# Nanobody mutations against a glucitol/sorbitol-specific PTS IIA component

The target is the glucitol/sorbitol-specific IIA component of the PTS system from Ligilactobacillus.

Target sequence: MFKANVVSIGENAISDTEPIIILFGENSVTDNLEKVSVVQRFENVQSADITINNEIKIDDQVYTVKFKGDLVDSNFSMLGHVTLYFTEVPDEPQNNAIYLSPEKMPSIHVGSTIEY

Starting nanobody, numbered sequentially along the chain: QGQLVESGGGLVQPGGSLRLSCADAGSTSYAAAMAWYRQAPGKERELVARILKNGVTDYADFVKGRFTISRDNAKSTLYLQMNSLKPEDTAMYYCARADIPGYTITAYWGQGTRVTVSA

Co-folded model of the target and the binder:
Amino acid sequence: MFKANVVSIGENAISDTEPIIILFGENSVTDNLEKVSVVQRFENVQSADITINNEIKIDDQVYTVKFKGDLVDSNFSMLGHVTLYFTEVPDEPQNNAIYLSPEKMPSIHVGSTIEY
Amino acid sequence: QGQLVESGGGLVQPGGSLRLSCADAGSTSYAAAMAWYRQAPGKERELVARILKNGVTDYADFVKGRFTISRDNAKSTLYLQMNSLKPEDTAMYYCARADIPGYTITAYWGQGTRVTVSA
């Protein structure tokens, strides 16, 4: 289990119409991406070898990974980056994305924990 | 865009040292991250070490202080100093780079350099 803490939420990161959350590590995010991202800080020494398991937990909200794109593990390990989709898996899923069940946007705020 | 070329691999005895280099022929030192990955036969590719644009470094747990990642921005070269090498370090080692121009993530990979640790 690998934990991260939300350190900032960009002003355009949470959408009423798009059920996605873009995550970036605090030391990798650019000024442009910060505006649309949930910025996270990984606890302890796991950042270099972290991969995403079959569950993701945001505070007490538990999600099951339905699909993990081919670029996720490398983007996560290098940049702390992953895009979470709270939707069904489409016919052509995004390579940088994880699709989660249930299809319900989490409550998330600065100080939330994310467990991968 | 950028092209990464690794060198410095070879055959070394347990306890020995090697220094890997990765030349970044077409690019500047503005990479969001650079990293070394390795892949042993029959295993998945795994991150060894990374260095972020701000200079923060991170290492996989199996490194246990034996390896050091560094970057010479003037020479556009990434290094991995590997000390106290063990047979389980035998693998193909790849240099990787991630750029974030605007809102796009672009990743580049080298062709790899082979490291063999054997008596």

All structures and binding outcomes here are a model's in silico predictions, not measurements.

## Design 1: Ala33Phe and Arg50His

Q: What do Ala33Phe in CDR1 and Arg50His in CDR2 do to the starting nanobody, the first parent?

A: Predicted binding is greatly reduced, and no reliable pose emerges. Both original residues rest against target Met78, and Arg50 hydrogen-bonds to the target backbone at Ser77 and Met78. Phenylalanine may crowd the methionine, or histidine may fall short of that backbone.

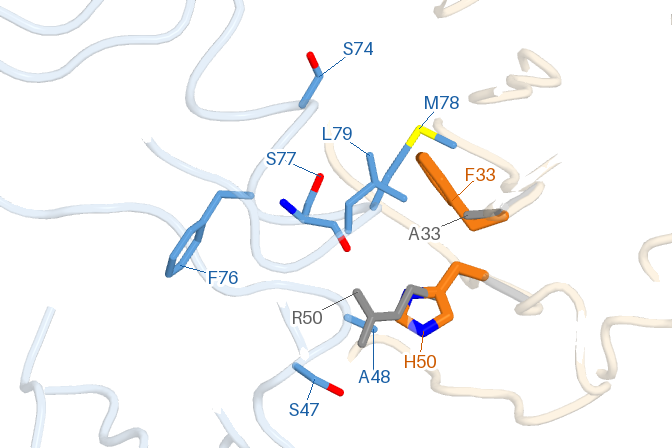
Arg50His and Ala33Phe laid onto the parent's pose, with old side chains gray, new ones orange and target residues, including Ser77, Met78 and Leu79, blue. These views use one predicted model apiece and draw its polar contacts as dashes; a bond that most other predictions lack is treated as absent in the text.

## Design 2: Ala98Ser

Q: How does Ala98Ser in CDR3 fare?

A: It ranks far worse than the parent. Ala98 sits against target Met78 and Leu79, whereas the serine variant cannot be placed with confidence. Burying a hydroxyl against these nonpolar side chains is probably costly.

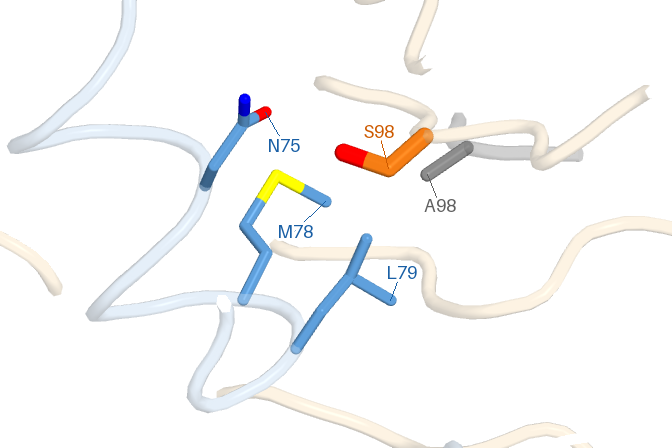
Ala98Ser with target Asn75, Met78 and Leu79.

## Design 3: Leu52Ile and Ala98Asp

Q: What follows from Leu52Ile in CDR2 with Ala98Asp in CDR3?

A: Predicted binding is essentially unchanged, and the parent stays. The pose differs, however. Residue 52 moves from target Asn27 to Val36, while residue 98 leaves target Met78 and Leu79 and only grazes target Asn96. The tie therefore does not show that the original nonpolar site accepts a charge.

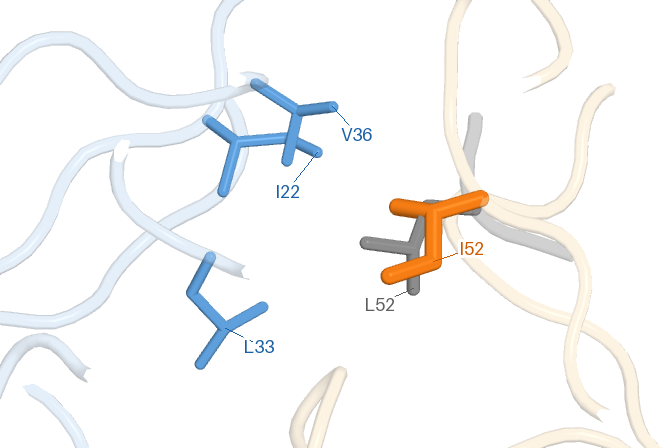
Leu52Ile with target Ile22, Leu33 and Val36, the parent laid onto the new pose.

## Design 4: Arg97Met and Gly102Gln

Q: How do the CDR3 mutations Arg97Met and Gly102Gln compare with the parent?

A: They are computed to be highly unfavorable, leaving the pose uncertain. Arg97 only brushes target Met78, as Gly102 does target Thr30, Asn32 and Leu33. Such light contacts do not explain the loss; altered loop shape is one possibility.

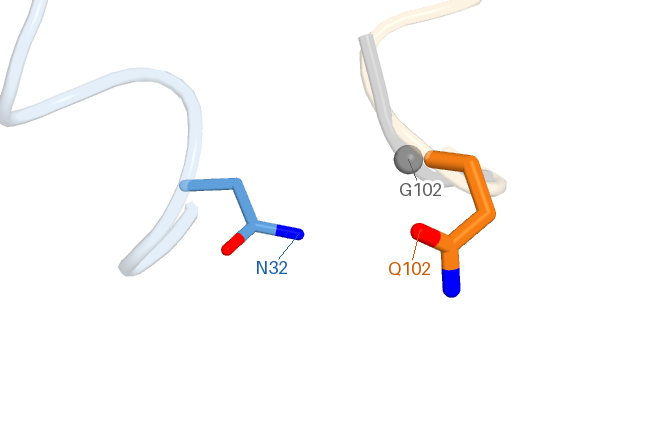
Gly102Gln laid onto the parent's pose beside target Asn32.

## Design 5: Ala35His and Ile100Phe

Q: What happens with Ala35His in CDR1 and Ile100Phe in CDR3?

A: The pair is expected to hurt greatly, and no dependable complex is modelled. In the parent, Ala35 meets target Met78, and Ile100 lies against target Thr30, Leu33 and Leu79. Either new ring could be too bulky for its site.

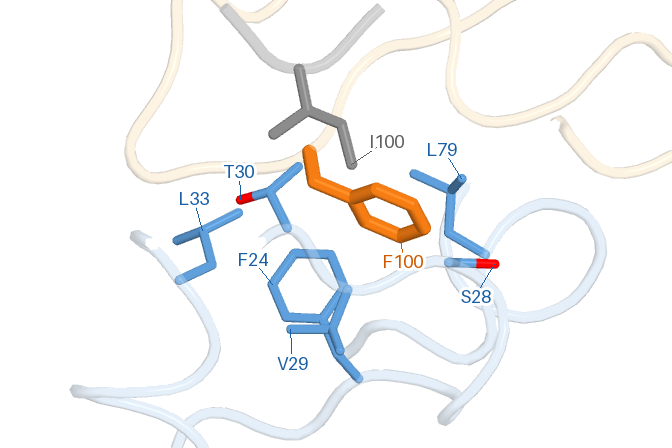
Ile100Phe laid onto the parent's pose among target Phe24, Thr30, Leu33 and Leu79.

## Design 6: Asp58Asn and Ala107Asn

Q: What is the effect of Asp58Asn in CDR2 with Ala107Asn in CDR3?

A: The design ranks better and becomes the parent. Residue 58 stays against target Ala48 but trades a hydrogen bond to target Ser47 for one to the Val45 backbone. Asn107 hydrogen-bonds to target Asn75, where alanine had no lasting partner. Either amide may supply the gain, which comes although Ala33 loosens from target Met78, Ile100 loosens from target Leu79, and Asn54 loses its hydrogen bond to target Asn27.

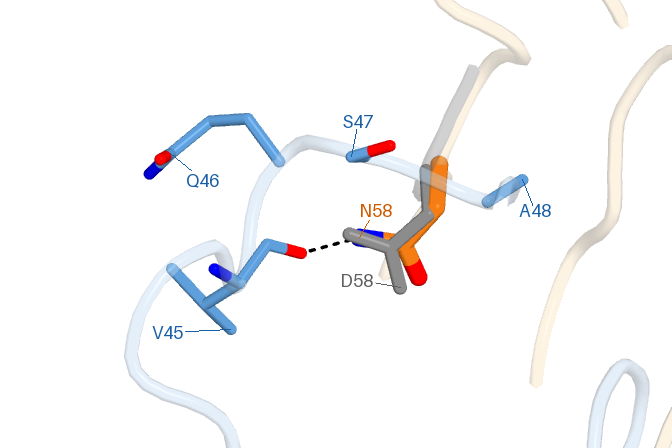
Asp58Asn with target Val45, Gln46, Ser47 and Ala48.

## Design 7: Ile100Thr and Tyr103Thr

Q: Where do Ile100Thr and Tyr103Thr, both in CDR3, rank?

A: They rank far worse, with no trustworthy pose. Ile100 covers target Thr30 and Leu33, and Tyr103 covers target Asn32 and Leu33. Smaller, polar threonines probably give up much of the nonpolar packing around that leucine.

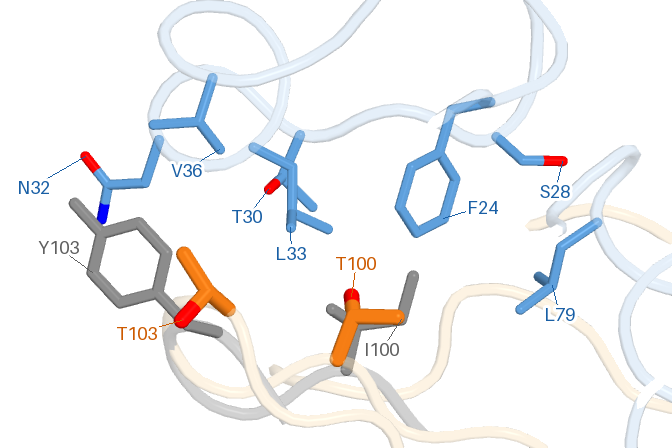
Ile100Thr and Tyr103Thr with target Thr30, Asn32 and Leu33.

## Design 8: Asn54Thr and Asn58Thr

Q: What comes of Asn54Thr and Asn58Thr in CDR2?

A: Predicted binding is reduced. Residue 54 only skims target Asn27 in either form. Thr58 loses the asparagine's hydrogen bond to the target Val45 backbone and its packing against target Ala48. That makes position 58 the likelier cause, though the pair does not isolate it.

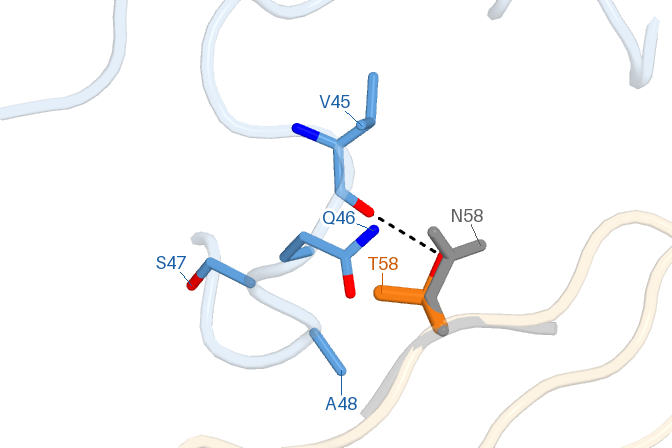
Asn58Thr beside target Val45 through Ala48.

## Design 9: Ala33Asn

Q: What does Ala33Asn in CDR1 do?

A: It is predicted to weaken binding sharply, and the pose is unresolved. Ala33 touches target Met78 and Leu79 only lightly in this parent. Together with the earlier phenylalanine variant, this suggests little room for a larger side chain.

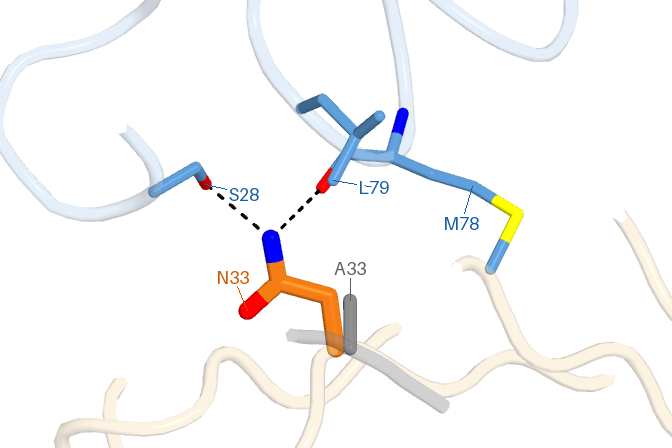
Ala33Asn with target Ser28, Met78 and Leu79.

## Design 10: Gly102Arg

Q: How does Gly102Arg in CDR3 compare with the parent?

A: It is computed to be unfavorable. Arginine, like glycine, only grazes target Thr30, Asn32 and Leu33, and Ile100 even gains contact with target Phe24. The contacts do not explain the drop. As with the glutamine variant, the loop may miss glycine's backbone freedom.

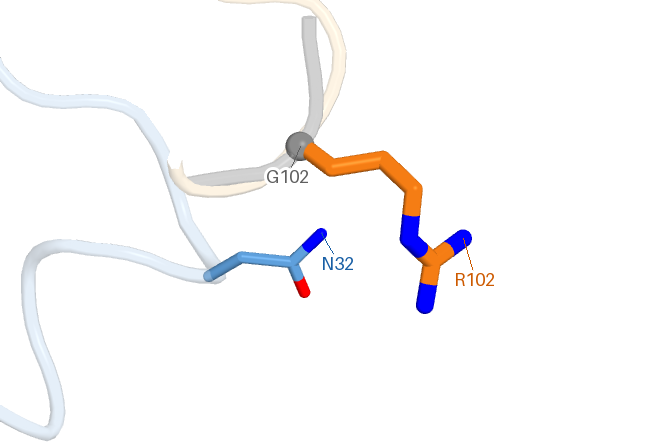
Gly102Arg beside target Asn32.

## Design 11: Arg50Glu and Ile105Leu

Q: What results from Arg50Glu in CDR2 with Ile105Leu in CDR3?

A: Predicted binding is greatly reduced, with no convincing pose. Arg50 donates hydrogen bonds to the target backbone at Ser77 and Met78, which a glutamate side chain cannot do. Ile105 fits among target Phe24, Asn75, Leu79 and His81, where leucine's different branching may also matter.

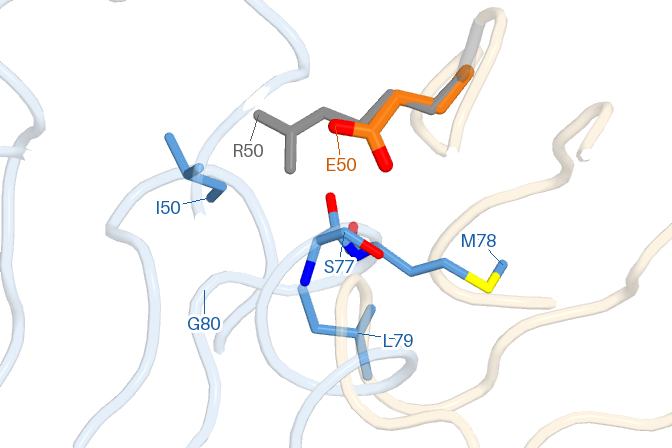
Arg50Glu laid onto the parent's pose near target Ser77, Met78 and Leu79.

## Design 12: Leu52Phe

Q: How does Leu52Phe in CDR2 fare?

A: It is predicted to strengthen binding and is carried forward. Leucine contacts target Asn27, while phenylalanine spans Asn27 and Ser28, probably because its flat ring covers more of this loop. Asn54 regains its hydrogen bond to target Asn27 and Ile100 returns to target Leu79, although Arg50 loses its bond to the target Met78 backbone.

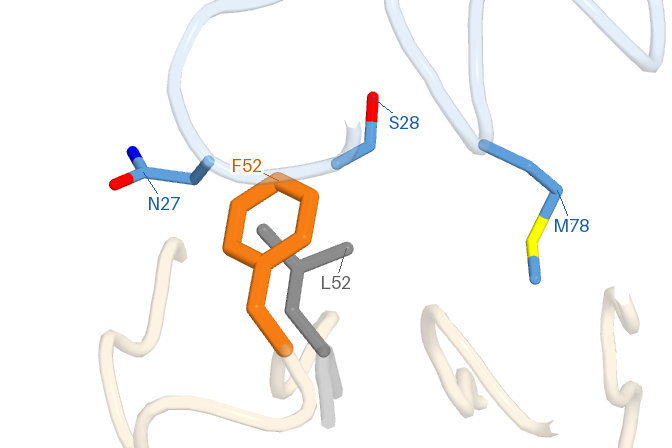
Leu52Phe with target Asn27, Ser28 and Met78.

## Design 13: Ala96Leu and Asn107Asp

Q: What do Ala96Leu and Asn107Asp do in CDR3?

A: The design ranks far worse. Leu96 presses on target Met78, which alanine only brushes, but Ala98 loses its packing there and framework Tyr37 loses its hydrogen bond to target Ser77, suggesting crowding. Asp107 also gives up the bonds that Asn107 makes to target Ser74 and Asn75 in this parent, perhaps because it lacks the amide donor.

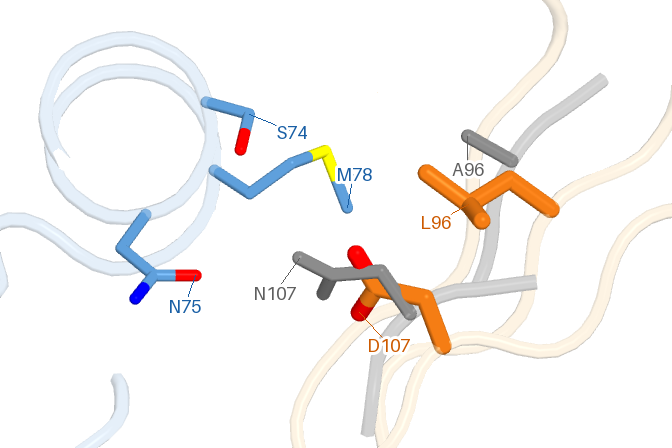
Asn107Asp and Ala96Leu with target Ser74, Asn75 and Met78.

## Design 14: Ile105Arg

Q: What is the effect of Ile105Arg in CDR3?

A: It is expected to hurt severely, and the binder has no reliable placement. Ile105 nestles among target Phe24, Asn75, Leu79 and His81. A long, charged side chain probably suits neither the shape nor the partly nonpolar lining of this site.

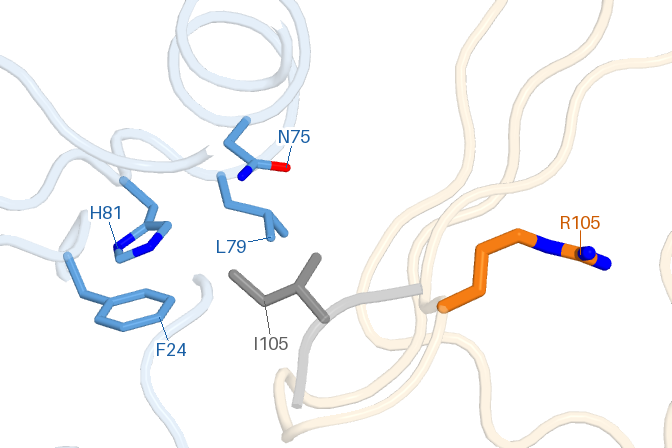
Ile105Arg laid onto the parent's pose among target Phe24, Asn75, Leu79 and His81.

## Design 15: Ala32Gln and Asn58Gly

Q: What happens with Ala32Gln in CDR1 and Asn58Gly in CDR2?

A: Predicted binding is improved, and this becomes the parent. Gln32 reaches target Thr30, whereas alanine only skims target Ser28 and Leu79. Asn58 has no persistent contact in the outgoing parent, and glycine lies lightly along target Val45 to Ala48.

Elsewhere, Ala33 returns to target Met78, Arg50 hydrogen-bonds to the target Val45 backbone, and Asp61 gains a backbone hydrogen bond with target Asp49. Glycine may let the chains settle closer, but either mutation could account for the gain.

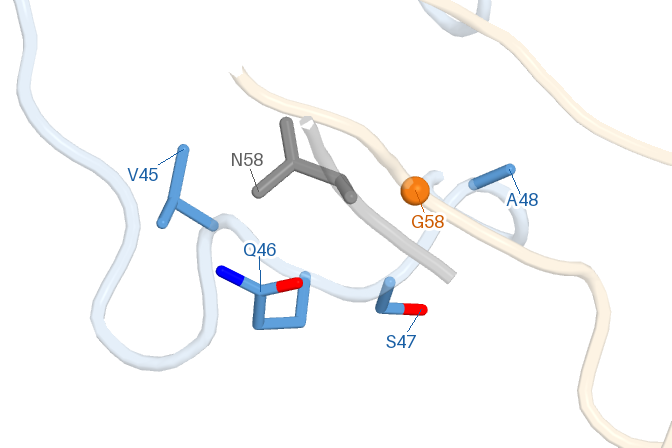
Asn58Gly alongside target Val45 through Ala48.

## Design 16: Gly58Leu and Tyr59Thr

Q: How do Gly58Leu and Tyr59Thr in CDR2 compare with the parent?

A: They are computed to be strongly unfavorable. Leu58 gains packing against target Val45, but residue 59 loses its backbone-to-backbone hydrogen bonds with target Gln46 and Ala48. The bonds from Arg50 to target Val45 and from Asp61 to target Asp49 also disappear. Leucine may wedge the backbones apart, though threonine could contribute.

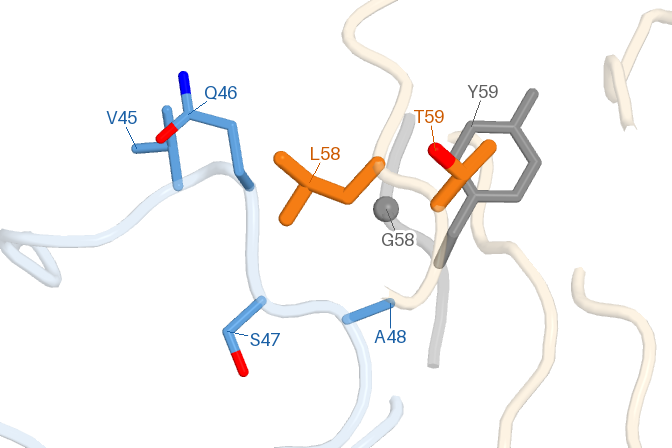
Gly58Leu and Tyr59Thr with target Val45, Gln46, Ser47 and Ala48.

## Design 17: Phe52Met and Gly58Asp

Q: What follows from Phe52Met and Gly58Asp in CDR2?

A: The design ranks worse, so the parent stays. Methionine keeps the ring's contacts with target Asn27 and Ser28. Asp58 leans on target Val45, while Arg50 loses its bond to that residue's backbone and Tyr59 unpairs from target Gln46 and Ala48. Again, a side chain at 58 may obstruct close backbone approach.

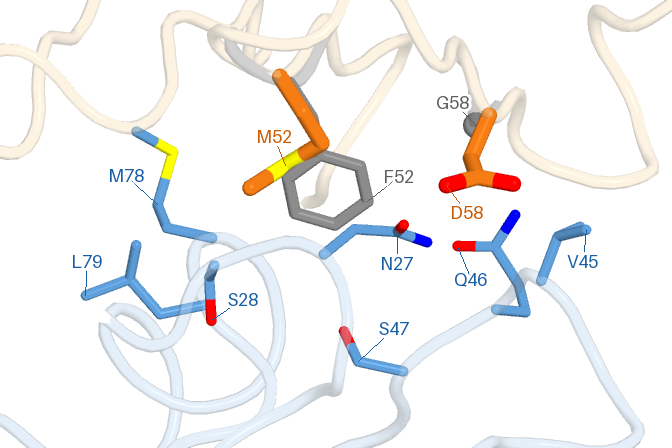
Phe52Met and Gly58Asp with target Asn27, Ser28, Val45 and Gln46.

## The resulting nanobody

Design 15 is the best overall and ranks far better than the start. It carries Ala32Gln, Leu52Phe, Asp58Gly (by way of asparagine) and Ala107Asn, and its interface is predicted with confidence.

Final sequence: QGQLVESGGGLVQPGGSLRLSCADAGSTSYAQAMAWYRQAPGKERELVARIFKNGVTGYADFVKGRFTISRDNAKSTLYLQMNSLKPEDTAMYYCARADIPGYTITNYWGQGTRVTVSA

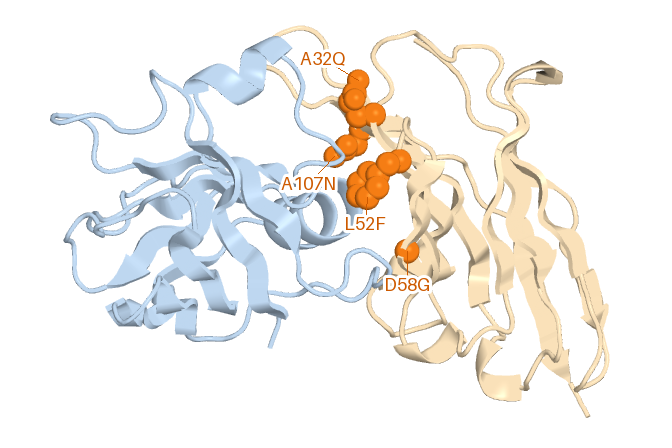
The whole final complex, with the target pale blue, the binder pale orange and side chains that differ from the start as orange spheres.

## What this target wants from a binder

The predictions favor small, nonpolar residues around target Met78, supplied by binder Ala33, Ala35, Ala96 and Ala98. Beside them, binder Tyr37 and Arg50 combine packing against that methionine with hydrogen bonds to target Ser77.

In CDR3, they favor hydrophobic bulk at Ile100, Tyr103 and Ile105, which together cover target Phe24, Leu33, Val36 and Leu79, and they favor glycine at binder position 102.

In CDR2, they favor phenylalanine at 52 over target Asn27 and Ser28, and apparently glycine at 58, leaving room for the Tyr59 backbone to pair with target Gln46 and Ala48. Support for binder Gln32, Gly58 and Asn107 comes only from paired mutations, and Asn107 is not among the final design's steady contacts.

The predictions argue against enlarging the binder's alanines around target Met78, replacing binder Arg50, putting polar or charged groups into the hydrophobic contacts, and adding side-chain packing at the expense of backbone hydrogen bonds.